# Redesigning a helical minibinder for a pentapeptide repeat protein

A lone leucine sits among serines, glycines and aspartates in a patch of loops on our target, a pentapeptide repeat-containing protein from an Anaerolineae bacterium. Facing it is a three-helix minibinder of 67 residues. Every structure and every shift in binding here comes from computation, and none has been confirmed by measurement.

Target sequence: MAKITEDEFRETVQHQRDLGKVPAFRRMDLSNLGLYEADLDGVDLSGSDLSAANLGKAKLRKAILANADLSGVDFALADLSGADLSGADMLQTNLRDANLTGARLRGAVLTGVNLAGATLDDTDLAGLQFDAYTRWPVGFDPKAAGAVRSRA

Starting binder: DEQIEAIAQQLEYYVELVEESGSEEIAKVIMEQLQVFYEVVQAKSPKERSEILKKLFKLMKRVRDLL

Backbone model:
Amino acid sequence: MAKITEDEFRETVQHQRDLGKVPAFRRMDLSNLGLYEADLDGVDLSGSDLSAANLGKAKLRKAILANADLSGVDFALADLSGADLSGADMLQTNLRDANLTGARLRGAVLTGVNLAGATLDDTDLAGLQFDAYTRWPVGFDPKAAGAVRSRA
Amino acid sequence: DEQIEAIAQQLEYYVELVEESGSEEIAKVIMEQLQVFYEVVQAKSPKERSEILKKLFKLMKRVRDLL
Repeated sequence: MAKITEDEFRETVQHQRDLGKVPAFRRMDLSNLGLYEADLDGVDLSGSDLSAANLGKAKLRKAILANADLSGVDFALADLSGADLSGADMLQTNLRDANLTGARLRGAVLTGVNLAGATLDDTDLAGLQFDAYTRWPVGFDPKAAGAVRSRA
Repeated sequence: DEQIEAIAQQLEYYVELVEESGSEEIAKVIMEQLQVFYEVVQAKSPKERSEILKKLFKLMKRVRDLL
């Protein structure tokens, strides 16, 4: 899996956008990157390793994160509206106060995820796995939305 | 720190599950998890913490898959 520095990542995003292209970083090692408040709307990160990255307050509207490793990612206050998180492994991901309106989480693994204060309107949760330590917004019923509780 | 507390709660749950199973293999991985968790608590910078957390999450996924 190819590795990229934070500066190279940011420069590539800007360069691709300057060319009128949709930036894509499929199946890359983006772990531990500091991307706080980054503008990553529409960026394709599918299959990439973002573990332990800081994406707090990032713009990720309609970003593609399908099958990504999001373990321990900080998405606090991030805008993930319309994002594709299908099949992502989200162990211990922080989504506190994040906007997930219209996001797809079908088949994602949300073990220990913090969704407190998150907006889940129109979110597709079918087949998503969660555990006893997944924290949901007040009044949200994940089983009614098609999510499946697991032991771990 | 809210993240540290959440991880600690998850690790405590894994310890309980191992006590029920009696698996020596899982117990060894959990002991390694606890050592790495201690290193996370001692980290002095966000970058240092992130590097150690990546290691910790890899171990936590191993336990999840063994349970």

Each candidate changes the reference, our best binder so far.

## Y14F

Problem: Tyr14, on binder helix 1, grazes the target's Leu91, Thr111 and Ala152. What is the predicted binding consequence of Y14F?

Solution: Improvement. This candidate becomes the reference. Phe14 brushes only Ala152, while binder Glu51 gains a hydrogen bond to target Asn32. Shedding a hydroxyl may suit these largely nonpolar neighbours.

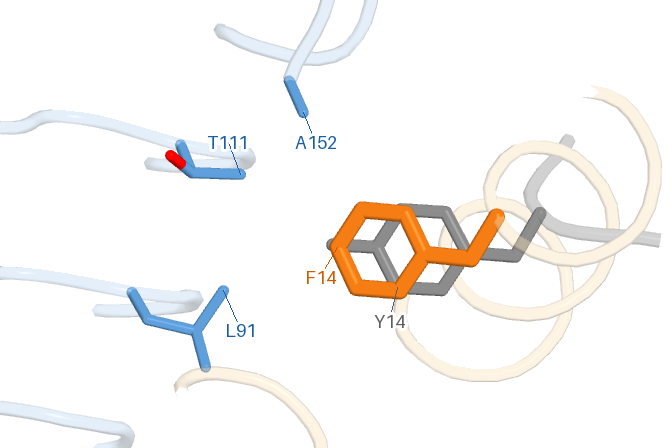
Y14F near target Leu91, Thr111 and Ala152, with the old side chain gray, the new one orange and target residues blue. Only one of the repeated predictions is pictured each time, with dashes for its possible hydrogen bonds; the discussion ignores those that don't recur across predictions.

## Y13H, V15A, Y38D and E51L

Problem: Binder Tyr13 lies against target Tyr133 and Arg151, hydrogen-bonding to the latter's backbone. Glu51, on helix 3, bonds to target Asn32; Val15 and Tyr38 have no lasting target contact. How would these four changes alter predicted engagement?

Solution: They strengthen it, and all are carried forward. His13 keeps the Tyr133 contact and backbone bond, Leu51 only skims Asn32, and binder Leu17 gains packing against Ala152. The smaller ring may let helix 1 settle better, but no single change can claim the credit.

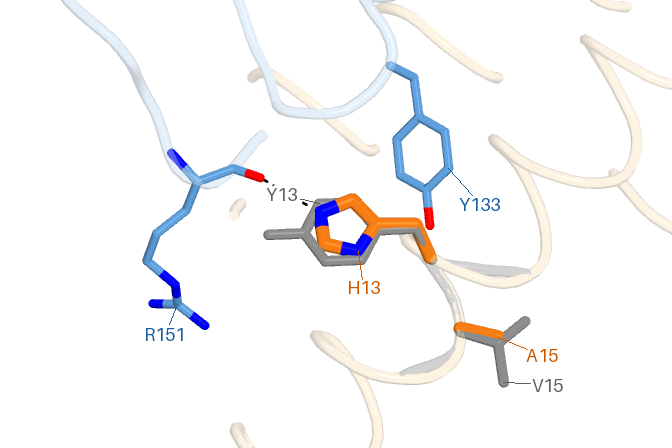
Y13H and V15A, with target Tyr133 and Arg151.

## Q10K, F14R and L51M

Problem: On the binder, Gln10 hydrogen-bonds to target Gln92 and Asp131, Phe14 grazes Thr111 and Ala152, and Leu51 grazes Asn32. Does this candidate gain or lose predicted affinity?

Solution: It loses a great deal, so the reference stands. Lys10 forms a salt bridge with Asp131 and touches Tyr133, but gives up Gln92. Binder His13 and Leu17 lose contacts with Arg151, and Arg64 leaves Thr111. Two new positive charges may unsettle helix 1 despite the added salt bridge.

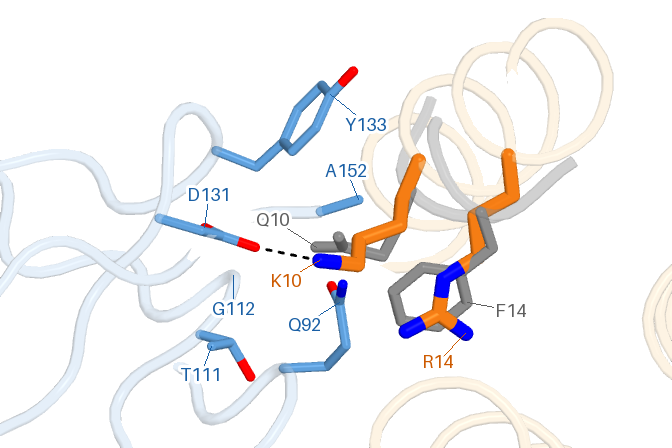
Q10K and F14R, with target Gln92, Thr111, Asp131, Tyr133 and Ala152.

## K54E, F57E and R64P

Problem: On binder helix 3, Lys54 pairs with target Asp29 and bonds to Ser31; Phe57 covers Ser71, Gly72, Leu91 and Gln92; and Arg64 pairs with Asp89. These changes would impair predicted recognition: true?

Solution: True, severely, and we discard them. No reliable bound arrangement emerges. Any could be responsible: glutamates bring negative charge to an aspartate-rich surface, and proline disrupts helices.

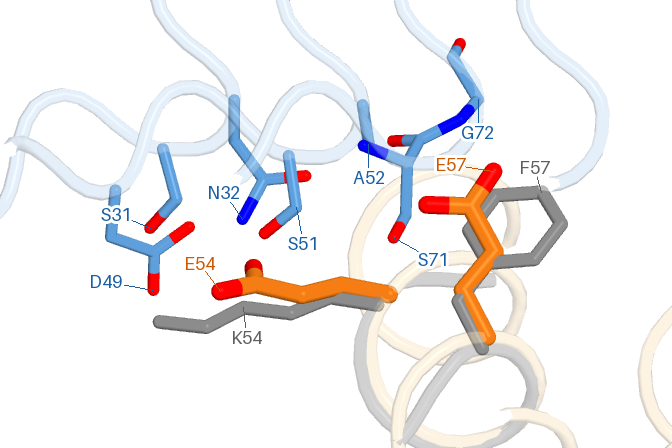
K54E and F57E laid onto the earlier design's pose, with target Ser31, Asp49, Ser71 and Gly72.

## A6V, L17F, S50I and K54R

Problem: Binder Ala6 brushes target Gln92, Leu17 rests on Arg151 and Ala152, Ser50 hydrogen-bonds to Asn32, and Lys54 engages Asp29 and Ser31. What verdict describes the expected effect on binding?

Solution: Decline. It is steep, and the reference stays. The binder's placement becomes uncertain, leaving no contacts to interpret. All four side chains grow and Ser50's hydroxyl disappears, so crowding or a lost bond is plausible.

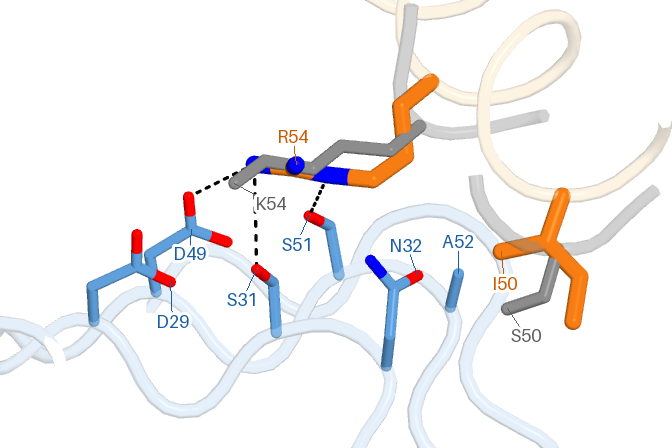
K54R and S50I, with target Asp29, Ser31, Asn32 and Asp49.

## M60F

Problem: Met60, on binder helix 3, leans on target Leu91. How would M60F alter modelled engagement?

Solution: It weakens engagement sharply, with no convincing complex, so we keep methionine. Both residues are hydrophobic, which suggests shape matters: a flexible chain can bend around Leu91 where a rigid ring may not fit.

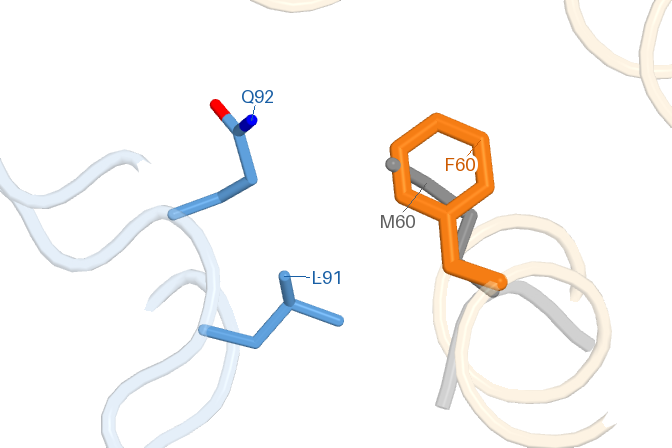
M60F, with target Leu91 and Gln92.

## D1S, F57Y and L59V

Problem: Binder Phe57 spans target Ser71, Gly72, Leu91 and Gln92, while Asp1 and Leu59 make no steady target contact. Is affinity predicted to rise or fall?

Solution: It rises, and all three changes enter the reference. Tyr57 covers the same four residues; Ser1 and Val59 stay off the target. A hydroxyl may suit this partly polar patch, but no new hydrogen bond appears, and the gain belongs to the group.

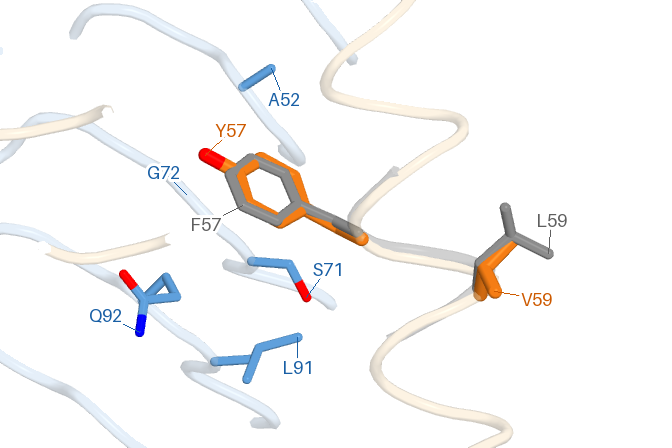
F57Y and L59V, with target Ser71, Gly72, Leu91 and Gln92.

## Y57N

Problem: The binder's Tyr57 ring now lies across target Ser71, Gly72, Leu91 and Gln92. Y57N would impair predicted recognition: true?

Solution: True, and badly; tyrosine stays. The candidate finds no dependable placement. Glycine's lack of a side chain leaves room for a ring to lie close, and short, polar asparagine probably cannot fill that space.

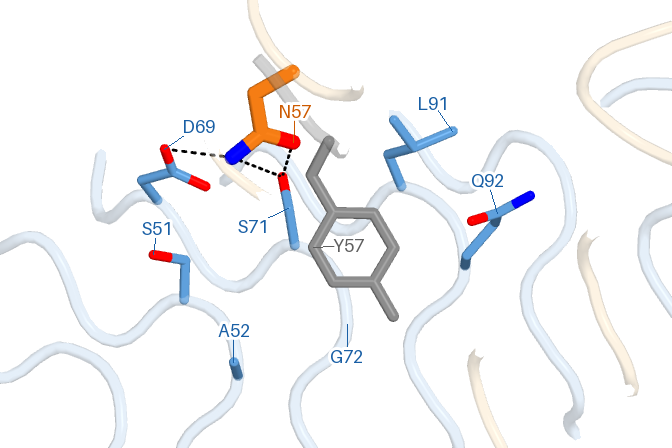
Y57N, with target Ser71, Gly72, Leu91 and Gln92.

## V36I

Problem: Val36, on binder helix 2, has no regular contact with the target. What is the computed binding consequence of V36I?

Solution: None. The two are about level, so the reference stands. Ile36 also stays clear, and although binder Lys61 gains packing against target Asp89, it brings no evident benefit.

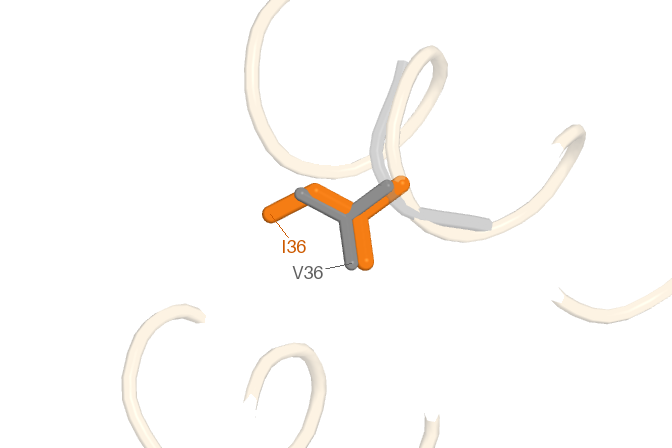
V36I, with no target residue close enough to draw.

## L17I, E20L, K54R and L67V

Problem: Binder Leu17 contacts target Arg151 and Ala152, Glu20 grazes Arg151, and Leu67 rests on Ala152. Lys54 bridges Asp29 and Asp49 and bonds to Ser31. How would these changes affect predicted engagement?

Solution: They weaken it greatly and are dropped. Arg54 keeps the lysine's partners and adds a bond to target Ser51, and Val67 still touches Ala152. But Ile17 and Leu20 lose Arg151, binder His13 loses its backbone bond, and Phe14 and Arg64 leave Ala152. A looser hold on the target's C-terminus is a likely cause, though Arg54 is not cleared.

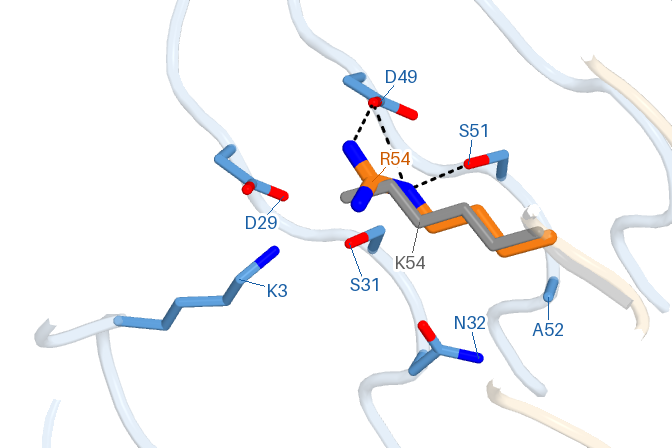
K54R, with target Asp29, Ser31, Asp49 and Ser51.

## Y57E

Problem: Binder Tyr57 sits over target Ser71, Gly72, Leu91 and Gln92. Does Y57E gain or lose predicted affinity?

Solution: It loses heavily, and the reference holds. No trustworthy complex forms. Glutamate probably both sacrifices the ring's broad packing and pays to bury a charge beside Leu91. This change alone could account for the earlier collapse of the candidate containing F57E.

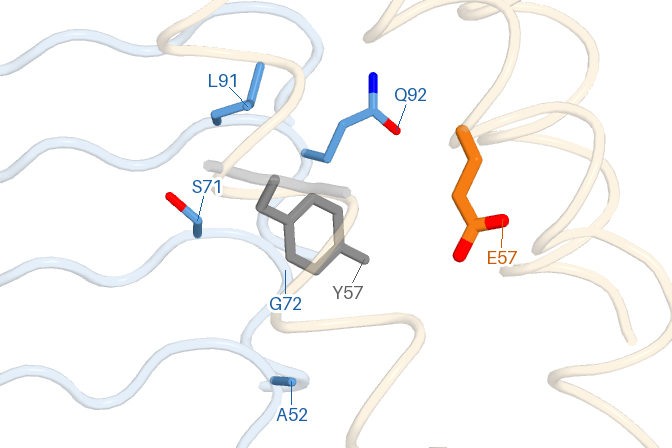
Y57E laid onto the earlier design's pose, with target Ser71, Gly72, Leu91 and Gln92.

## V18A

Problem: Val18, on binder helix 1, makes no sustained target contact. V18A would impair predicted recognition: true?

Solution: Not true; recognition is expected to improve, and this becomes the reference. Ala18 does not engage the target either, so contacts cannot explain the gain. Alanine favors helices more than branched valine does, and may steady the helix beside Leu17.

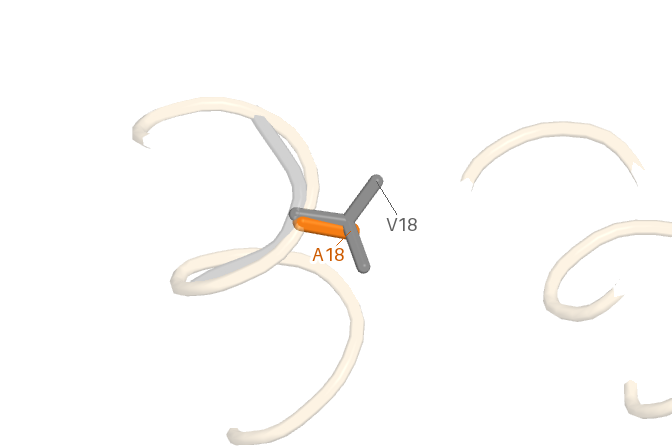
V18A, with no target residue near enough to show.

## E12D

Problem: Glu12, also on binder helix 1, has no stable partner on the target. Which word sums up the predicted effect of E12D on binding?

Solution: None. The result is about the same, and we retain Glu12. Aspartate keeps the charge and likewise finds no partner, so its shorter reach seems unimportant.

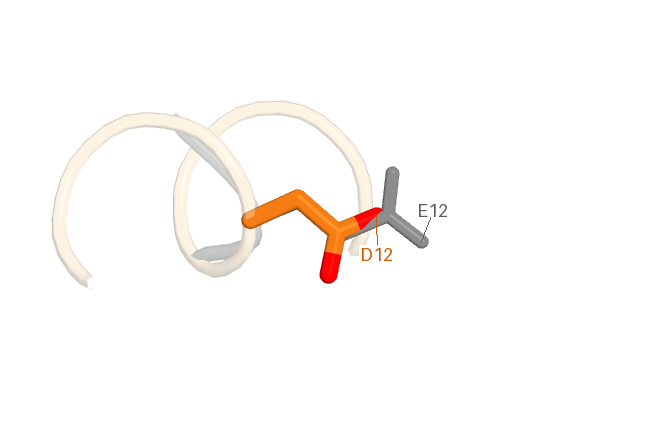
E12D, with no target residue within drawing range.

## Y57T

Problem: Binder Tyr57 reaches from target Ser71 and Gly72 to Leu91 and Gln92. What would Y57T do to modelled engagement?

Solution: It weakens it greatly, so tyrosine remains. Thr57 touches and hydrogen-bonds to Ser71 but misses the other three. Binder Arg64 gains contact with Leu91, while Lys54 loses its Asp49 salt bridge and Lys61 its Ser71 bond. As with asparagine and glutamate, a polar group apparently cannot replace the ring's coverage.

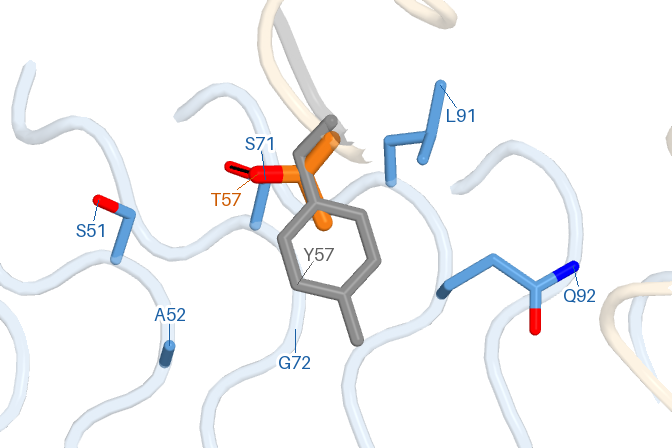
Y57T, with target Ser71, Gly72, Leu91 and Gln92.

## H13L, A15V, D38Y and Y57F

Problem: Binder His13 contacts target Tyr133 and bonds to Arg151's backbone, Tyr57 covers the patch around Gly72, and Ala15 and Asp38 lie off the interface. Is predicted affinity gained or lost?

Solution: It is lost, though less drastically, and the reference stays. Phe57 preserves the ring's packing. Leu13 still touches Tyr133 but cannot donate the hydrogen bond, and binder Ser50 loses a backbone bond to Asn32. Those bonds may explain the decline, but three earlier changes are also reversed here.

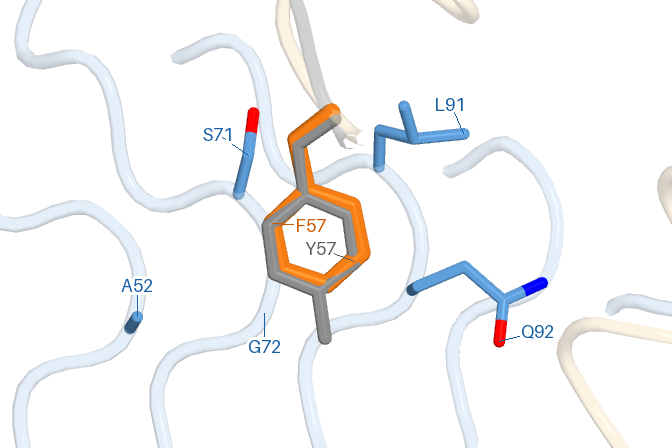
Y57F, with target Ser71, Gly72, Leu91 and Gln92.

## I30A

Problem: Ile30, on binder helix 2, has no persistent target contact. I30A would impair predicted recognition: true?

Solution: Not true; it stays roughly steady, and the reference is kept. Ala30 is also off the interface, which probably explains the tolerance.

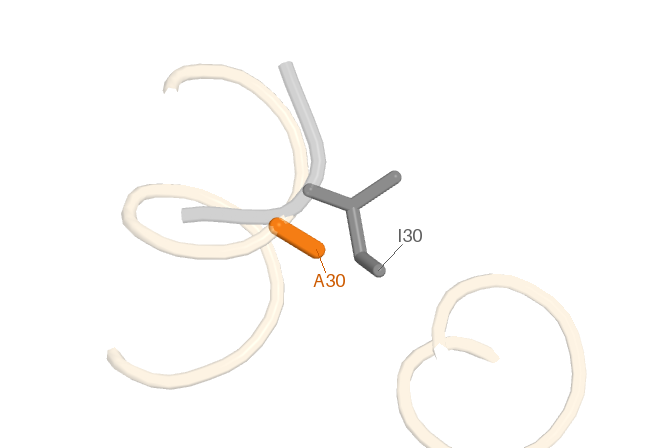
I30A, with no target residue close enough to appear.

## What the target wants

The V18A candidate is the best overall, predicted to bind far better than the start, with a confidently modelled interface. It carries D1S, Y13H, Y14F, V15A, V18A, Y38D, E51L, F57Y and L59V.

Final binder: SEQIEAIAQQLEHFAELAEESGSEEIAKVIMEQLQVFDEVVQAKSPKERSLILKKLYKVMKRVRDLL

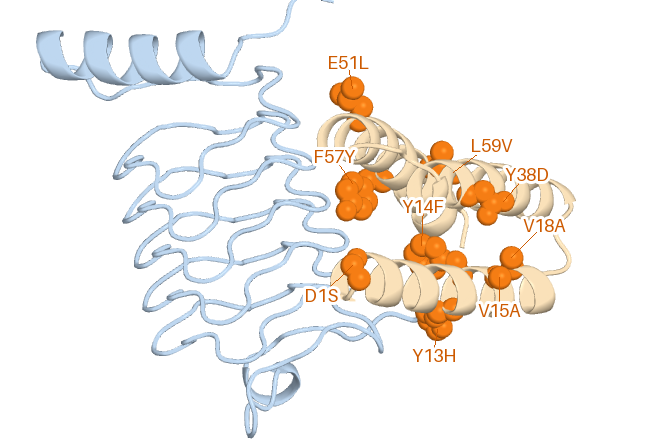
The final complex, with the target pale blue, the binder pale orange and side chains that differ from the start as orange spheres.

On binder helix 3, the predictions favor an aromatic ring at position 57, spanning target Ser71, Gly72, Leu91 and Gln92, and flexible methionine at 60 against Leu91. Positive side chains follow the target's aspartates: Lys54 meets Asp29 and Asp49, Lys61 meets Asp69, and Arg64 meets Asp89. Ser50 supplies hydrogen bonds to Asn32.

On helix 1, they favor Gln10 bonding to target Gln92 and Asp131, and a ring at 13 that touches Tyr133 and donates a bond to Arg151's backbone. Nonpolar Phe14 and Leu17 gather around Ala152, Glu20 pairs with Arg151, and alanine is preferred to valine at 18. Support for many of these contacts comes only from grouped changes or the modelled structure.

The predictions argue against short polar or acidic residues at 57, phenylalanine at 60, and combinations that strip helix 3 of positive charge or loosen the hold on Arg151 and Ala152. An extra salt bridge or hydrogen bond is not expected to help when the surrounding contacts are lost.